Engineer: The target is a DUF960 domain-containing protein from Enterococcus: MFDNSQKRYVTRGVNTQISHQIQLACWRLIDRENQLDNELDYLQIFEFEVLTPRHLAIIHRQEEPERINRIIIELIECTILDTEKLWVIDDGSTQTMLLPEEY

The starting binder is a nanobody: DVQLVESGGGLVQPGGSLRLSCAASESIAGILLMAWYRQGPGEQRELVAVIPRGGKPRYADSVKGRFTISRDNAKNMVYLLMSNLRPEDTAVYYCNRYNAGPWGQGTQVTVSS

The two are predicted to dock like this:
Amino acid sequence: MFDNSQKRYVTRGVNTQISHQIQLACWRLIDRENQLDNELDYLQIFEFEVLTPRHLAIIHRQEEPERINRIIIELIECTILDTEKLWVIDDGSTQTMLLPEEY
Amino acid sequence: DVQLVESGGGLVQPGGSLRLSCAASESIAGILLMAWYRQGPGEQRELVAVIPRGGKPRYADSVKGRFTISRDNAKNMVYLLMSNLRPEDTAVYYCNRYNAGPWGQGTQVTVSS
């Protein structure tokens, strides 16, 4: 699940609304779970909470097996979108980062 | 939006089999994750099975080894083959995208002696 040999895609909505820093942080969180040999669900859910103009909390969760982790990152720029959910899906062939409304 | 219509439910004795069908109004070839859910009387809706576009299905523990989900992208169909049915499988069964709504009418499955 989320194998490095699969192609990774980002939708137009994500590219226009979510900074490259935040996109990369979300991919890194998935890759760290794989490096730790933790079981991953098809759907990886990210929720964002702006703590300060320079600090973002990222809540990374999945349903099966149920897992929730929270990290804080320091933003290079204050460019986060006010709506704060992001999904990554492994459909067996590709990995796609998308906004929930694009699903 | 894709319209999804469930069918194939009915009354069956314990140990029996049914095949549920989910007909889509548009192509499902681009839909990443399809799923079957069920809701028993007075219960919350629960996931039964998930089938990704290009990978292996996953099943709830309560149905592993008894149920098989499949999809036919050419016919725009998703199926749930249910075998060795038990009274606790009695529910309205719904087809949808994984983690999506809204919900159709579903199809009633009743397992009773």

Where does it sit?

Analyst: On a site where the target's strands present hydrophobic L43, I45, W87 and I89. Its loops add Y42, Y103 and the acidic E39, D41, E63, E64 and D91. Numbering is sequential along each chain, without an antibody scheme. Every structure and effect on binding here is computed rather than measured.

Engineer: Is Y98V, in the binder's CDR3, expected to increase affinity?

Analyst: No; a large decrease is expected. Y98 hydrogen-bonds to target D41, rests against L43 and bonds to Y103 through its backbone. With valine, no reliable pose emerges, perhaps because it lacks both the reach and the polar tip.

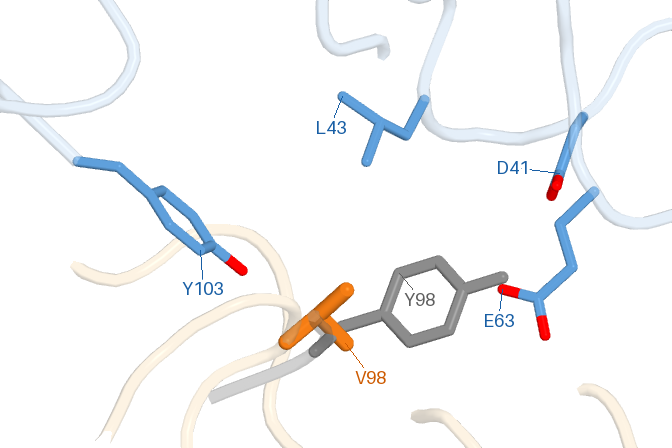
Y98V overlaid on the earlier pose, with the old side chain gray, the new one orange, and target D41, L43, E63 and Y103 blue. Here and below, any dashes link polar atoms that lie close in one sampled model; the text counts only contacts that most of the models share.

Engineer: Is it correct to say that R97Y, next door, outperforms the starting design?

Analyst: Incorrect; it is predicted to underperform badly. R97 lies against target Y103 and hydrogen-bonds to its backbone. The variant cannot be placed with confidence, suggesting that a stiff ring cannot reproduce arginine's fit.

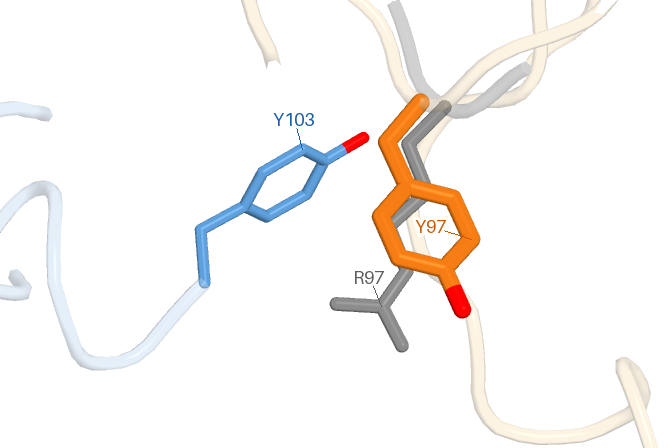
R97Y beside target Y103.

Engineer: Does Y98R favour binding or disfavour it?

Analyst: It favours it in the predictions, and this candidate becomes the current lead. Arginine keeps the packing on target L43 and forms salt bridges with D41 and E63, though the backbone bond to Y103 goes. A positive charge plausibly suits this acidic patch. Elsewhere, binder L32, Y37 and R58 gain contacts with target Y103, E63 and E39 respectively, while R58 loses its backbone bond to target Y42 and binder N99 leaves target L43.

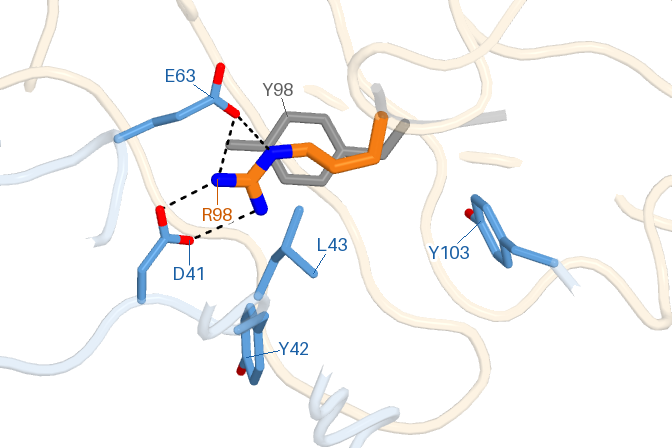
Y98R among target D41, Y42, L43, E63 and Y103.

Engineer: Is the R98L candidate going to bind worse than that lead?

Analyst: Yes, far worse by prediction, with no dependable pose. Leucine could in principle pack on target L43, but it cannot pair with D41 or E63, so hydrophobic contact alone seems insufficient.

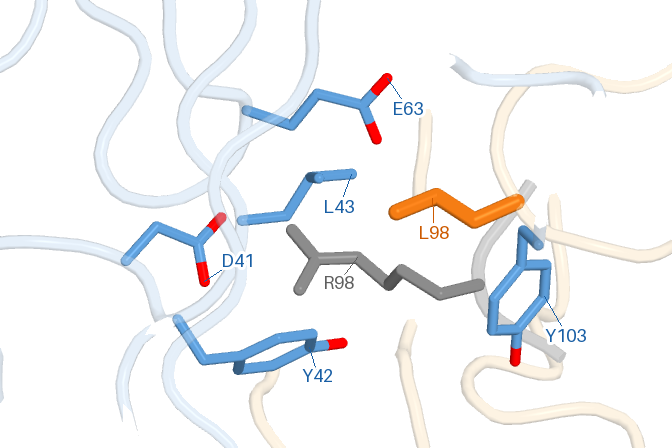
R98L among target D41, Y42, L43, E63 and Y103.

Engineer: Is K56Y, in CDR2, a neutral change as far as binding goes?

Analyst: Yes, it is modelled as neutral, and the lead keeps lysine. Either residue hydrogen-bonds to target Y42 through its own backbone, which probably explains why the swap matters little.

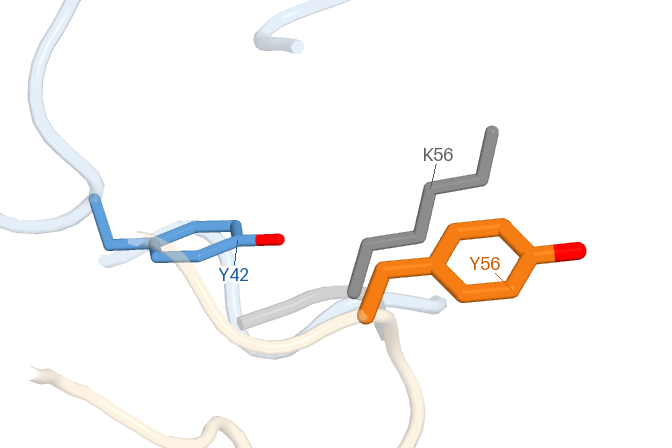
K56Y beside target Y42.

Engineer: Is the neighbouring G55Y expected to increase affinity?

Analyst: No; a steep drop is expected. G55 only grazes target Y42, D91 and G92, and the variant has no convincing placement. There may be no room for a ring, or the loop may need glycine's backbone freedom; the contacts don't settle which.

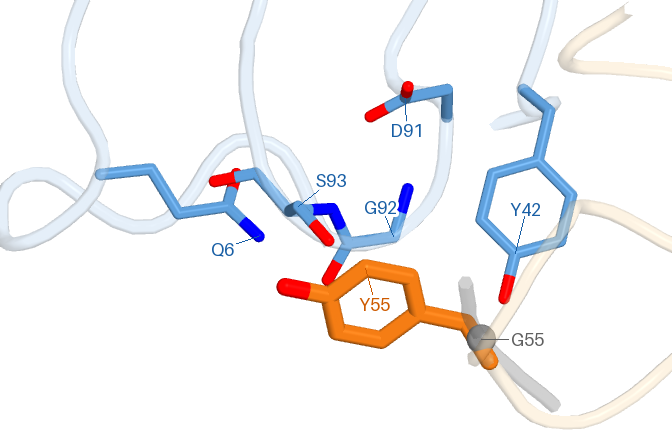
G55Y overlaid on the earlier pose, near target Q6, Y42, D91, G92 and S93.

Engineer: Is it correct that R58V, also in CDR2, outperforms the current lead?

Analyst: Incorrect; its predicted binding is much weaker. R58 lies against target M1, E39 and Y42 and forms a salt bridge with E39. Valine has neither the length nor the charge, a likely reason its pose is uncertain.

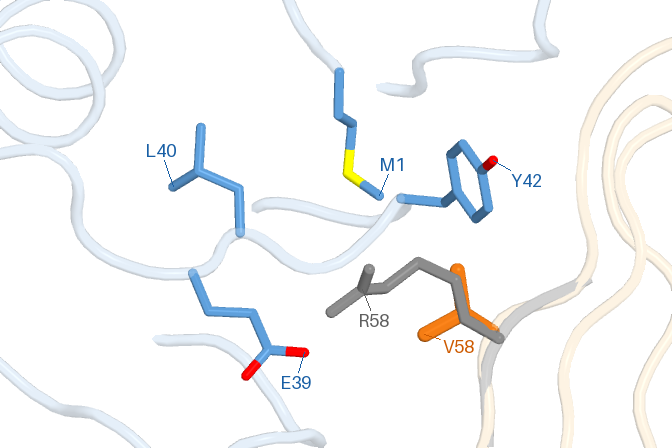
R58V overlaid on the earlier pose, near target M1, E39, L40 and Y42.

Engineer: Back in CDR3, does R97S favour binding or disfavour it?

Analyst: It strongly disfavours it, as modelled. In the lead, R97 packs against target Y103 and bonds to it through its own backbone; serine yields no trustworthy pose. Since a small residue and an aromatic one both fare poorly, arginine's long, flexible, charged side chain seems to matter.

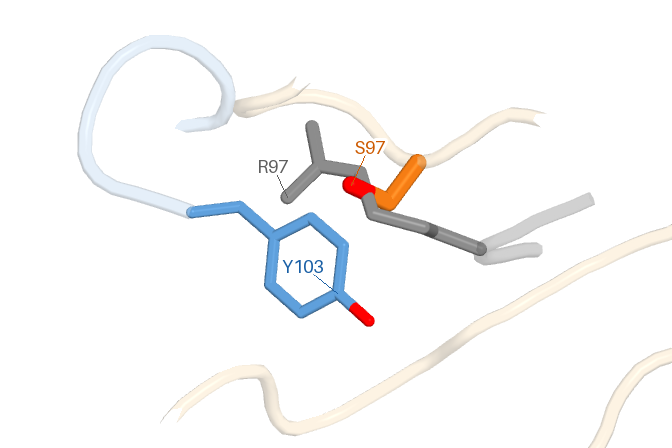
R97S beside target Y103.

Engineer: Is L32I, in CDR1, going to make binding worse?

Analyst: Yes, worse is the prediction. Both isomers touch target I89, D91 and Y103, but binder R53 stops packing against D91. Branching nearer the backbone may disturb the local fit.

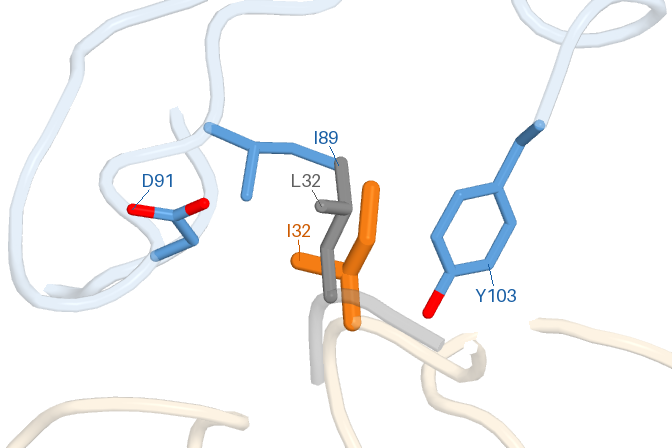
L32I against target I89, D91 and Y103.

Engineer: Is A100S, in CDR3, a neutral mutation?

Analyst: Yes, predicted binding is about level, so alanine stays. Both small side chains rest on target Y103, and the added hydroxyl finds no new partner on the target.

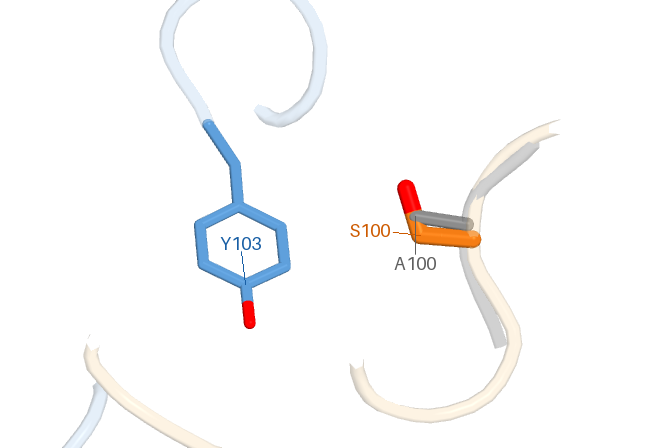
A100S beside target Y103.

Engineer: Is K56T expected to increase affinity?

Analyst: No; no change is expected, and it isn't carried forward. The backbone bond to target Y42 survives, as it does with tyrosine. A close approach of like charges, binder D61 and target E64, disappears without evident benefit.

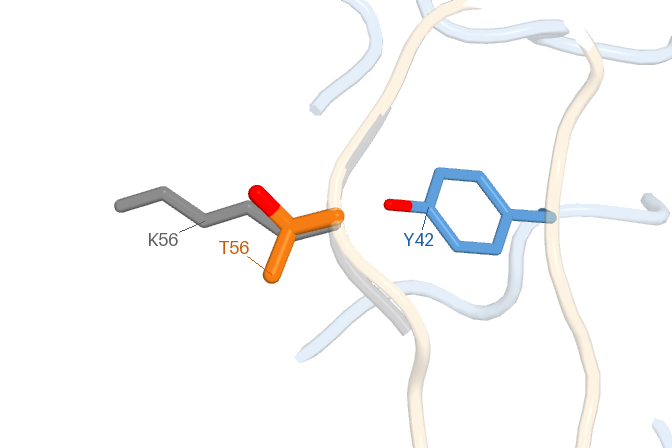
K56T beside target Y42.

Engineer: Is it correct to say that N99L, in CDR3, outperforms the current lead?

Analyst: Correct; it is predicted to do so by a wide margin and becomes the lead, retaining R98. Asparagine hydrogen-bonds to target E63. Leucine gives up that bond and packs against E63 and W87, while binder framework residue Y37 also settles against E63. Covering tryptophan's hydrophobic ring probably repays more than the polar bond, for which water competes.

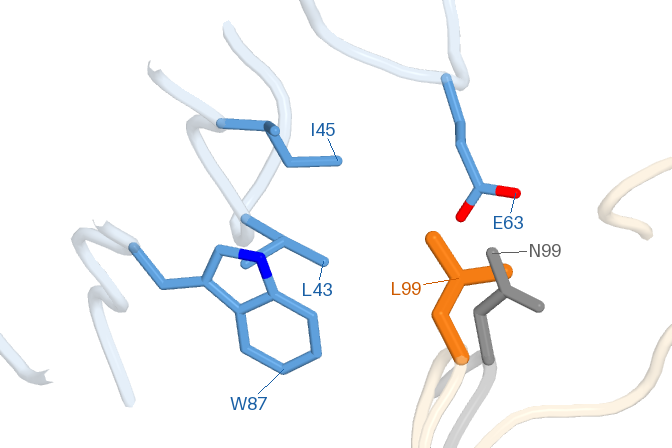
N99L among target L43, I45, E63 and W87.

Engineer: Does R53Y, in CDR2, favour binding or disfavour it?

Analyst: It is predicted to disfavour it heavily. R53 holds target D91 by a salt bridge, packing and a bond between their backbones, whereas tyrosine hardly reaches it. Binder A60 gains packing on target E64, and binder K64 a salt bridge with target E39, but these apparently cannot compensate.

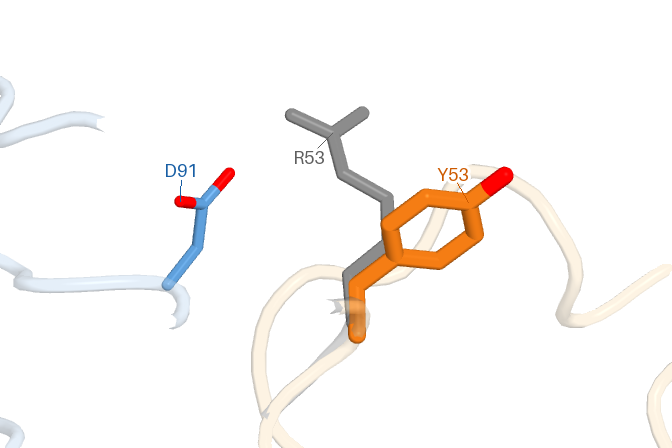
R53Y beside target D91.

Engineer: Is the G54Y candidate, one position along, going to bind worse?

Analyst: No, better according to the prediction, and it becomes the current lead. The backbone-to-backbone bond with target D91 remains, and the ring adds packing on G92 and S93. Binder A60 also meets target E64. The gain likely comes from covering more of the target's loop while preserving the existing bond.

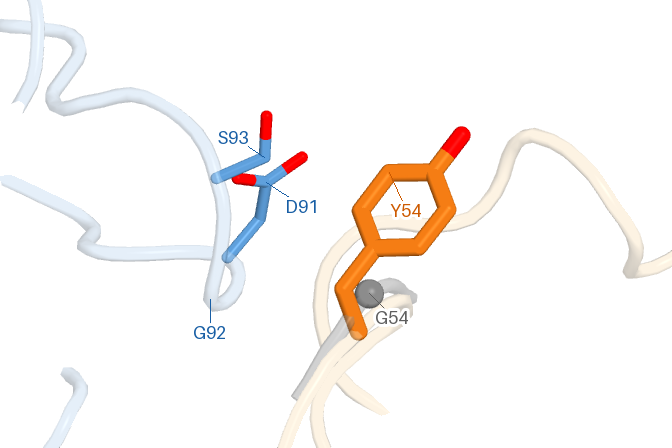
G54Y near target D91, G92 and S93.

Engineer: Is I31L, in CDR1, neutral for binding?

Analyst: No, it's computed to be very detrimental. I31 merely brushes target Y103, and leucine makes no consistent contact. Binder L99 also loses its packing on target E63. These changes hardly explain so large an effect; isoleucine may help support the binding loops.

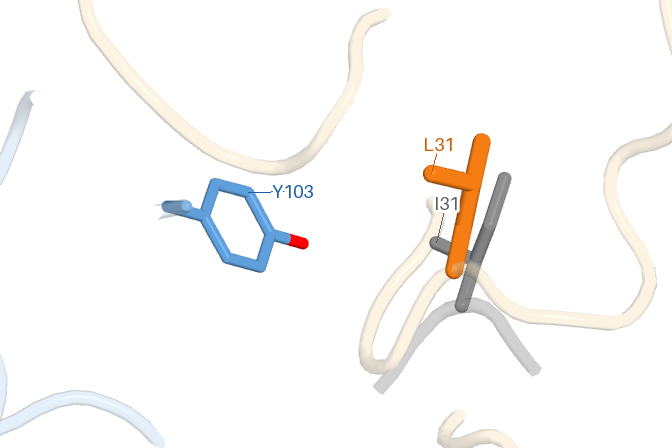
I31L near target Y103.

Engineer: Is R98F expected to increase affinity?

Analyst: No; a large decrease is expected. Phenylalanine cannot make arginine's salt bridges with target D41 and E63, and no credible pose results. Tyrosine, which differs by a hydroxyl, does support a pose in the starting design. Together with valine and leucine, this suggests a need for a polar tip that reaches D41.

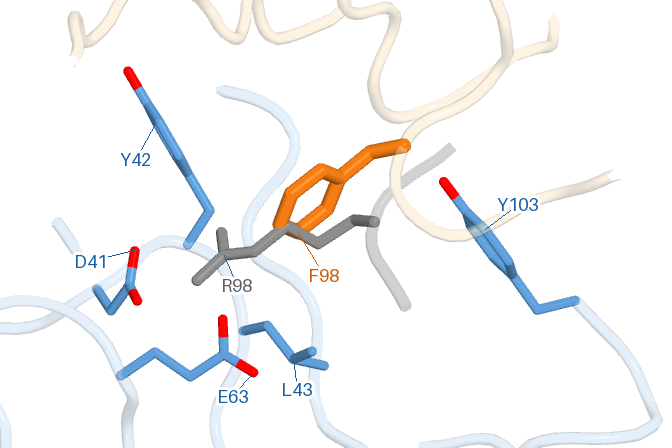
R98F among target D41, Y42, L43, E63 and Y103.

Engineer: Which candidate comes out best overall?

Analyst: The one carrying G54Y, Y98R and N99L, which has a confidently modelled interface and is predicted to bind far better than the start: DVQLVESGGGLVQPGGSLRLSCAASESIAGILLMAWYRQGPGEQRELVAVIPRYGKPRYADSVKGRFTISRDNAKNMVYLLMSNLRPEDTAVYYCNRRLAGPWGQGTQVTVSS

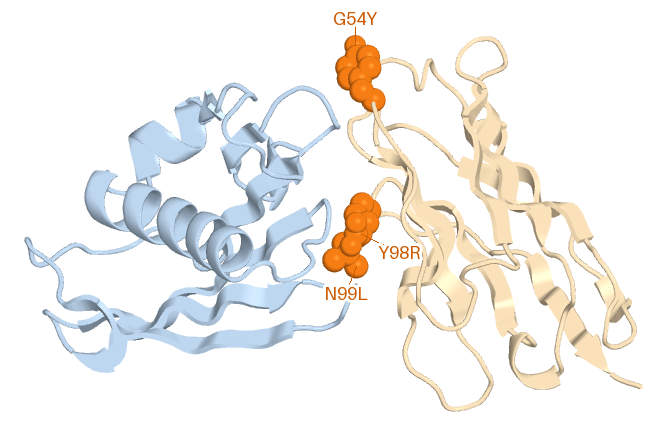
The final complex, with the target pale blue, the binder pale orange, and the side chains from G54Y, Y98R and N99L as orange spheres.

Engineer: So what does this target want from a binder?

Analyst: The predictions favour arginines facing its acidic loops: binder R53 at target D91, R58 at E39, and R98 at D41 and E63, with R97 lying against target Y103. Around them, they favour close packing: binder L99 on target W87, Y54 on G92 and S93, and L32 on I89 and Y103. Binder position 56, which bonds through its backbone, tolerates tyrosine or threonine, and position 100 accepts alanine or serine.

They disfavour trading those arginines for the uncharged residues tried, especially a purely hydrophobic one at 98. They also argue against a bulky ring at binder G55, and against swapping leucine and isoleucine at 31 or 32, however conservative that looks.